Student: How can a small helical binder grip a surface that mixes aromatic rings, exposed backbone and charges of both signs? The target is a DUF1834 family protein from Desulfovibrionaceae.

Target: MKASPIARIEDAIMRRLGEAKLPYLRTVATYGGELDGEVAQTIRRFPAVWVAFQGEREAEPVGTSRTVWHVPATWVVLVAAHNLRNEAATRRGDAMHVGTYQMLEDVRALLLGQDFEAWGLEMDPLRPGRVRSLFNGKLQSQGVSIYAQEWHTRYALHLPPTALGGVAAETAPGTVLPPLSGVGLRYHLQPDDGTPDAVDLVTLQQGRM

Starting binder: MKLTKEQIEFLKEEIGANAQAFLSDVEGILAVAKETGDIEEASARISRVYSLFLEVNRNGIEDQLEKNKQ

Predicted starting complex, target first:
Amino acid sequence: MKASPIARIEDAIMRRLGEAKLPYLRTVATYGGELDGEVAQTIRRFPAVWVAFQGEREAEPVGTSRTVWHVPATWVVLVAAHNLRNEAATRRGDAMHVGTYQMLEDVRALLLGQDFEAWGLEMDPLRPGRVRSLFNGKLQSQGVSIYAQEWHTRYALHLPPTALGGVAAETAPGTVLPPLSGVGLRYHLQPDDGTPDAVDLVTLQQGRM
Amino acid sequence: MKLTKEQIEFLKEEIGANAQAFLSDVEGILAVAKETGDIEEASARISRVYSLFLEVNRNGIEDQLEKNKQ
Repeated sequence: MKASPIARIEDAIMRRLGEAKLPYLRTVATYGGELDGEVAQTIRRFPAVWVAFQGEREAEPVGTSRTVWHVPATWVVLVAAHNLRNEAATRRGDAMHVGTYQMLEDVRALLLGQDFEAWGLEMDPLRPGRVRSLFNGKLQSQGVSIYAQEWHTRYALHLPPTALGGVAAETAPGTVLPPLSGVGLRYHLQPDDGTPDAVDLVTLQQGRM
Repeated sequence: MKLTKEQIEFLKEEIGANAQAFLSDVEGILAVAKETGDIEEASARISRVYSLFLEVNRNGIEDQLEKNKQ
């Protein structure tokens, strides 16, 4: 069964990051909500990089045939690190220190201008978008830094002529609805009741539909 | 267009946290430079992480201002 372009591009981003073998990374994975729960449980996975599909914008047809469409799309790469100053004995054994800005630089060096043509993808070279902090006073008092870097592209969607409304629609690239489970850690979480900050985190991706 | 008091307090916390992350990165860069002796590389790395710190803060301010348009 042929994977969708969304899944293929996401896998290519993860493959590029994983094949770099950055020595400080403990985790390279798709984002599955690891930051929604208690961060102490996820700190063991730091330094970490997560890849999340953020969404698509309106597709535009190429020519008059409507069999090829260009779909603007965005992924977010999350970088997270725990401040090593809080583990001084362990840090004294390490040769290198990594912070989240250095992780962002490494991600940028690996992804800037990548179009994954060698892996069979039809997309524009990745362009960096906005970098944002995922501010959280509780996370920062625990020495945790998390940043999100947007990566934009436009990919080609090829629709078979006979299957726009049928079973083959699940194999047609770019007709898959964007995931509703976006990464929502843009705002500082207030440590009172797990209330509007959590909701804001979930809705961070709404402007990308 | 103006920021509210609540937005200013939020940004002060966010920028402070970003500043602590920036300083942590500088400390790591300088620790490496102490081992390697490569002062030019350390200077270049510090300049790049400083640019990221400024970019993150600018985006945060712009996001708060954009909320006031809506």

Tutor: It must cover greasy patches while giving buried polar groups partners to replace water. All structures and binding outcomes here are computed, not measured.

Student: Binder V49, in helix 2, touches target Y101, while E55 meets target V131 and forms a salt bridge with R108. Up, down or flat after V49R/E55I?

Tutor: Sharply down, in the prediction. No reliable pose emerges. Burying a charge and losing a salt bridge could each hurt, but the pair cannot separate them.

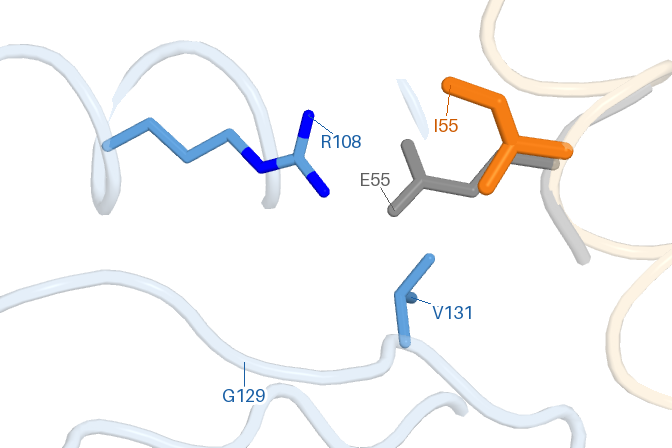
E55I near target R108 and V131, overlaid on the earlier pose, with the old side chain gray, the new orange and target residues blue. The close-ups each come from a single predicted structure, whose polar contacts are dashed; the text counts only contacts that most of the models share.

Student: In helix 1, E14 hydrogen-bonds to target S133 and lies against F135. How does E14I affect recognition?

Tutor: Predicted recognition suffers badly, and the binder's placement becomes uncertain. Branched, nonpolar isoleucine may suit this partly polar spot poorly.

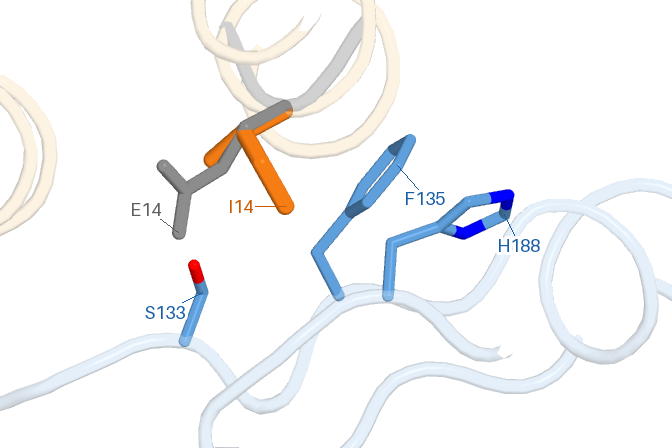
E14I near target S133 and F135, overlaid on the earlier pose.

Student: Binder E13 touches target F135, and F22 touches target Y101. How does E13D/F22R alter the interaction?

Tutor: The modelled interaction is greatly diminished, with no dependable pose. Aspartate shortens the reach and arginine replaces a ring with a charge; either could be responsible.

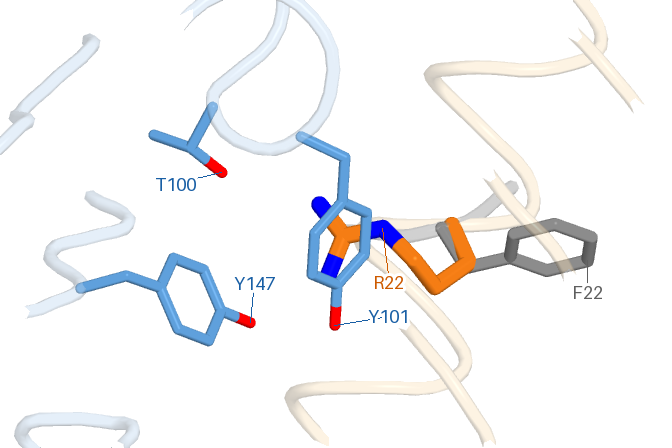
F22R near target T100, Y101 and Y147, overlaid on the earlier pose.

Student: What about F22L/K67G? That alters the same Y101 contact, plus a helix 2 lysine with no steady partner.

Tutor: Predicted binding falls steeply, leaving no trustworthy pose. Position 22 may need its ring, though glycine could also loosen the helix.

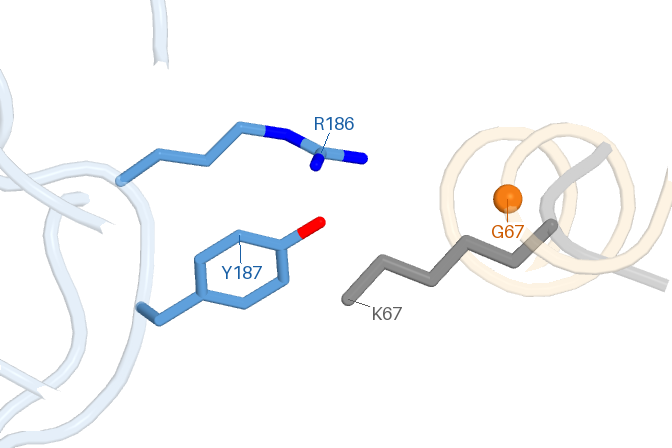
K67G with target R186 and Y187, overlaid on the earlier pose.

Student: Binder D25, in helix 1, touches target G99 and Y101 and hydrogen-bonds to the backbone of T100, Y101 and Q102. How is recognition after E14K/D25E, which also changes the S133 and F135 contact?

Tutor: It is predicted to suffer severely, with no settled placement. Glutamate may be too long for that backbone site, but the charge reversal at 14 confounds this.

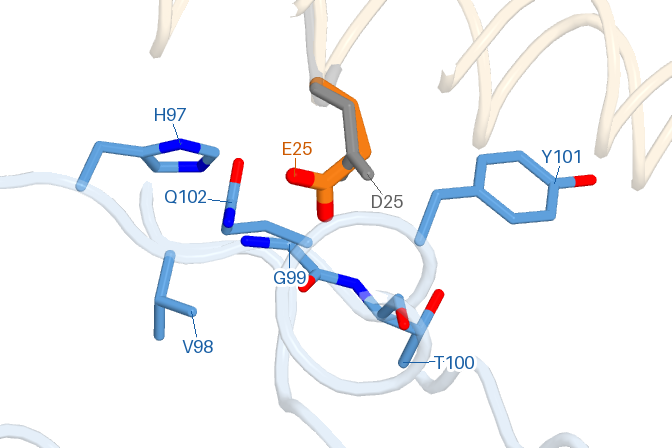
D25E beside target residues H97 to Q102, overlaid on the earlier pose.

Student: In helix 1, F10 rests against target F135, and in helix 2, V49 against target Y101. What does F10Y/V49I do to the interaction?

Tutor: The computed interaction is enhanced, making this the running best. Both contacts persist, and the hydrogen bond to target S133 passes from binder E14 to N18. Slightly larger side chains may fit more snugly, though neither mutation can be credited alone.

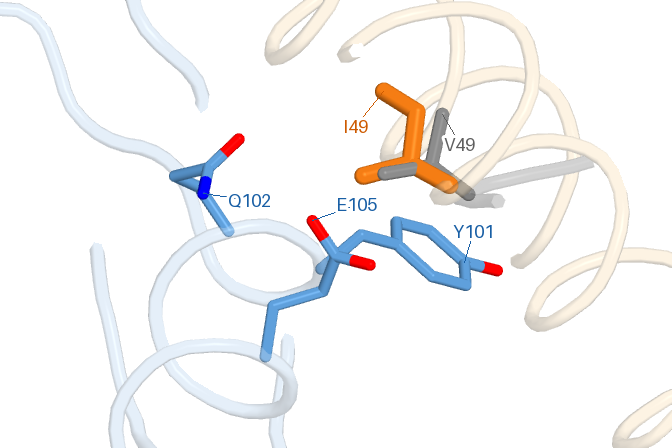
V49I with target Y101, Q102 and E105.

Student: On that background, D25 still bonds to the target backbone from T100 to Q102. Up, down or flat with D25S?

Tutor: Up, by prediction, so D25S joins F10Y/V49I in the running best. Serine keeps the bonds to T100 and Y101 but not Q102. Binder S24 gains hydrogen bonds to target H97, while N18 loses its backbone bond to target Y101. A small, neutral hydroxyl may be cheaper to bury and let the helix settle against the loop.

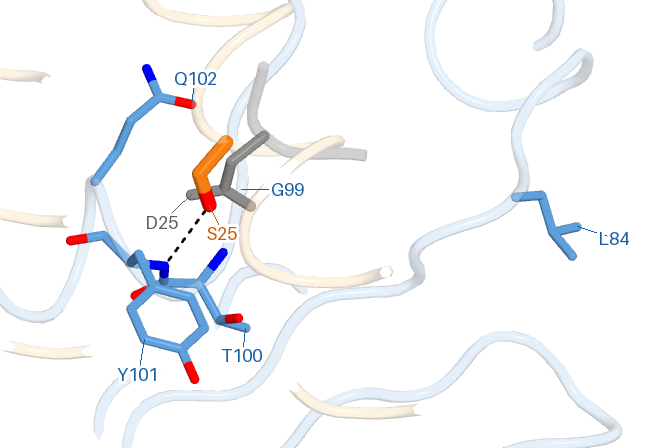
D25S with target L84 and G99 to Q102.

Student: Binder D63, late in helix 2, forms salt bridges with target R130 and R132. What happens to recognition with D63Y?

Tutor: It suffers heavily in the model, and no credible pose remains. Those strand arginines probably need a negative partner.

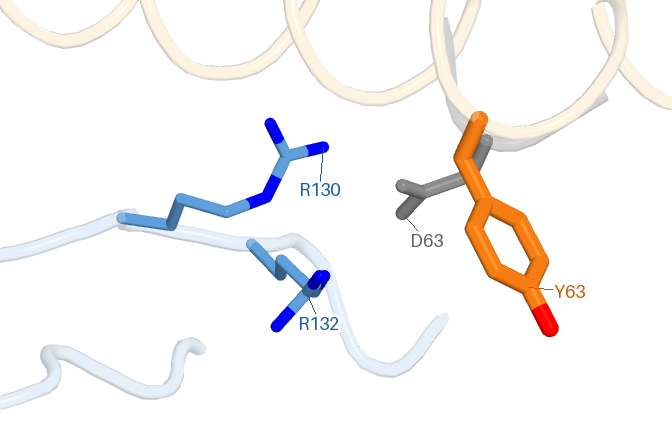
D63Y near target R130 and R132, overlaid on the earlier pose.

Student: Binder E14 now touches target S133 and F135 without the hydrogen bond. How does E14L alter the interaction?

Tutor: It is strongly diminished in the prediction, with the pose unresolved. Since that bond was already gone, its loss cannot explain this. Glutamate's charge or shape may matter, but the contacts don't say how.

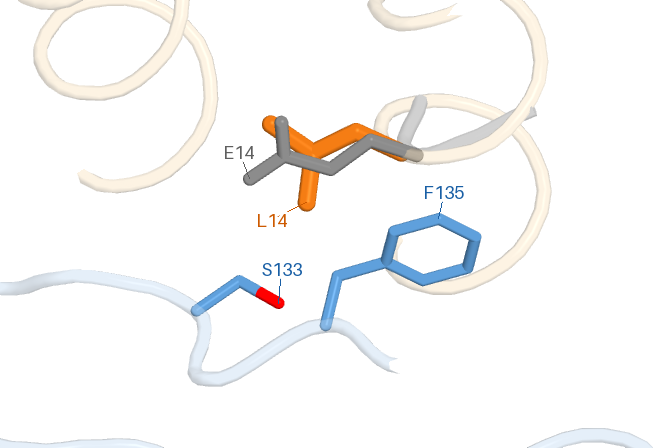
E14L near target S133 and F135, overlaid on the earlier pose.

Student: In the running best, helix 2's R45 makes salt bridges with target E105 and D106. Which way does binding go with R45Y?

Tutor: Far down, as computed. Tyrosine only grazes target K21, and the binder loses S24's side-chain bond to H97 and I49's contact with E105. The positive charge probably anchors it to that acidic patch.

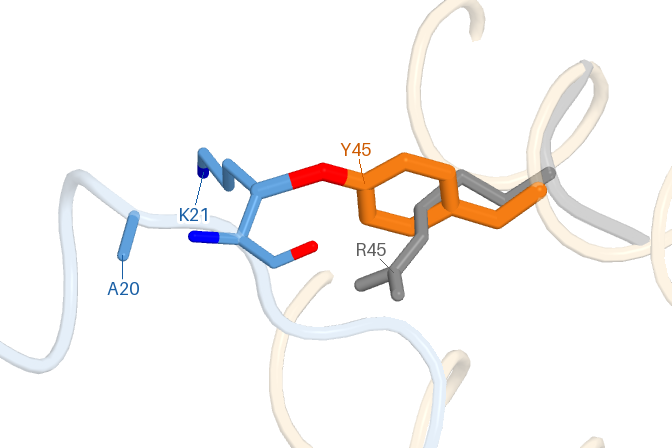
R45Y near target A20 and K21, with the old binder overlaid on the new pose.

Student: Binder A44, in helix 2, has no steady target contact, while D63 pairs with the target arginines. How does A44L/D63I affect recognition?

Tutor: Modelled recognition is much poorer, without a reliable pose. As with D63Y, losing the acid is a plausible cause, although A44L may contribute.

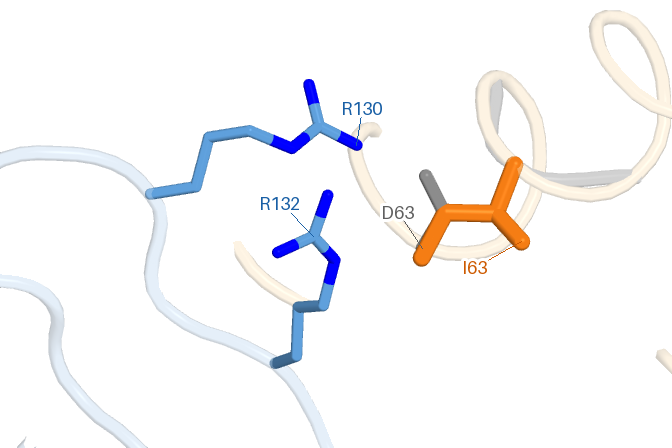
D63I near target R130 and R132, overlaid on the earlier pose.

Student: Binder S25 bonds to the backbone of target T100 and Y101, and nearby G28 just brushes target H97 and Q102. What does S25M/G28Q do?

Tutor: The predicted interaction is greatly diminished. The binder shifts, leaving M25 against target Q102 and Q28 skimming V98. Binder F22 loses Y101, and S24 loses its bonds to H97. Added bulk at either position may push the helix off the loop.

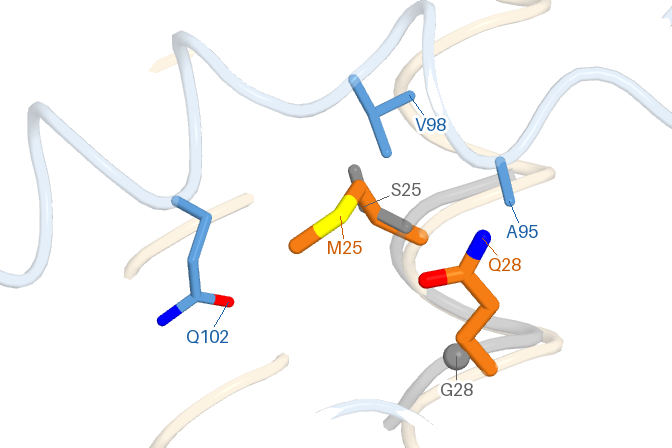
S25M/G28Q near target A95, V98 and Q102, with the old binder overlaid on the new pose.

Student: In helix 1, N18 hydrogen-bonds to target S133 and Y147, while S24 touches target N83 and bonds to H97. Up, down or flat for N18W/S24Q?

Tutor: Well down, in the model, with no convincing placement. Either enlargement could disrupt closely fitted hydrogen bonds.

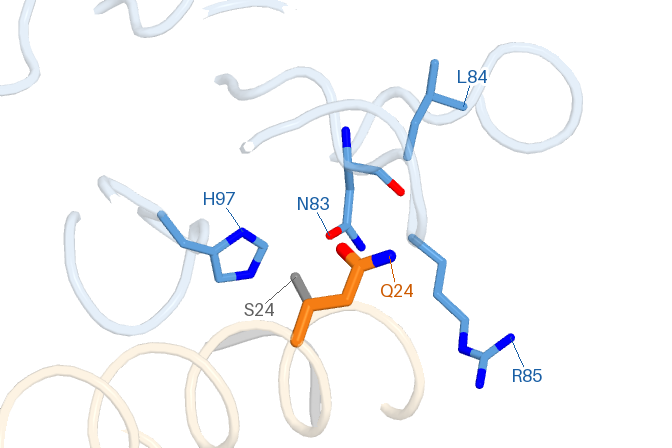
S24Q near target N83, L84, R85 and H97, overlaid on the earlier pose.

Student: Binder L52, in helix 2, nestles among target Y101, L104, E105 and R108. How does recognition fare with L52K?

Tutor: Predicted recognition suffers greatly, and the pose is undetermined. Despite nearby E105, lysine probably buries a charge in a greasy hollow beside positive R108.

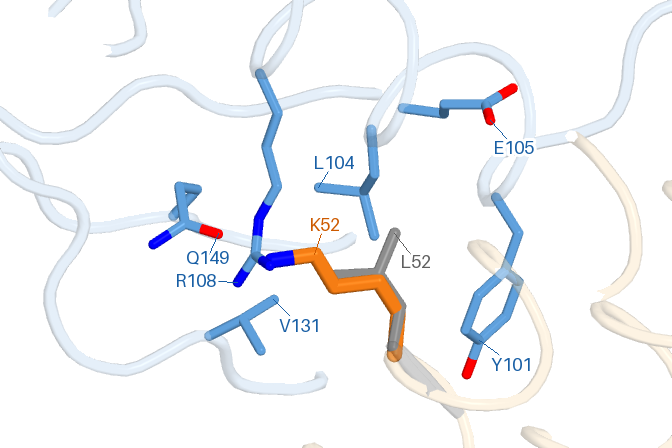
L52K near target Y101, L104, E105 and R108, overlaid on the earlier pose.

Student: And how does G28H alter the interaction, given that glycine's faint contact with target H97 and Q102?

Tutor: The computed interaction is much diminished, with no dependable pose. Faint contact need not mean spare room: glycine may be what lets the loop come close.

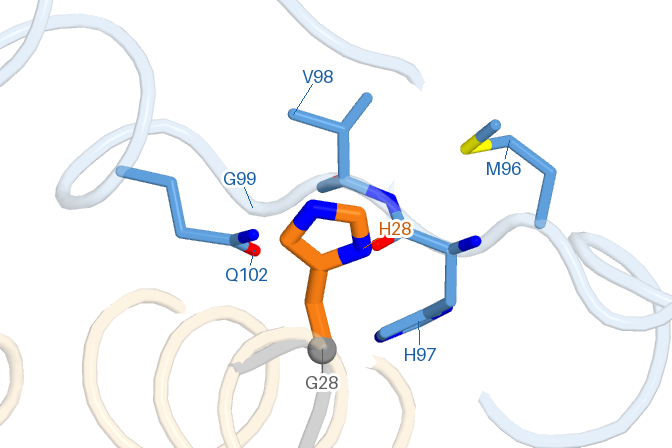
G28H near target M96 to G99 and Q102, overlaid on the earlier pose.

Student: Which design is best overall?

Tutor: F10Y/D25S/V49I, predicted to bind far better than the start, with a confidently modelled interface.

Final binder: MKLTKEQIEYLKEEIGANAQAFLSSVEGILAVAKETGDIEEASARISRIYSLFLEVNRNGIEDQLEKNKQ

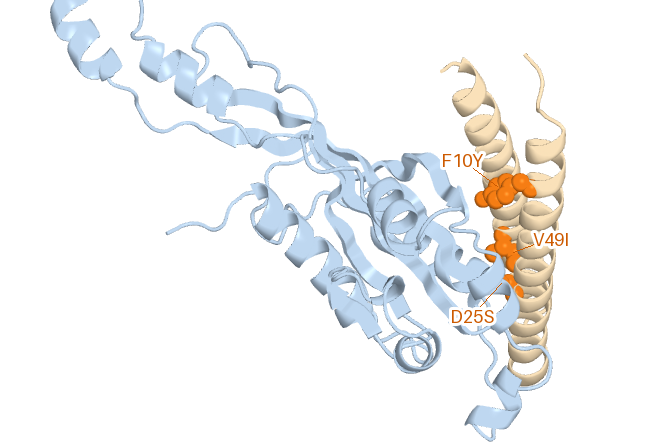
The final complex, with the target pale blue, the binder pale orange and side chains that differ from the start as orange spheres.

Student: So what does this target want from a binder?

Tutor: The predictions favor nonpolar cover for target Y101, from binder F22, I49, L52 and F53, and an aromatic at binder position 10 against target F135. Around that, they favor complementary charges: binder R45 and R48 at the acidic patch of E105 and D106, binder E55 at R108, and binder E62 and D63 at the patch of R130 and R132. Some of these preferences rest only on modelled contacts or paired mutations.

They also favor keeping binder E14 beside target S133 and F135, and N18 bonding to S133 and Y147. Against the target stretch from H97 to Q102, they favor small residues: binder S24, S25 and G28. Avoid bulk there, charge in the nonpolar core, greasy replacements for E14, and removing the charges at 45 and 63.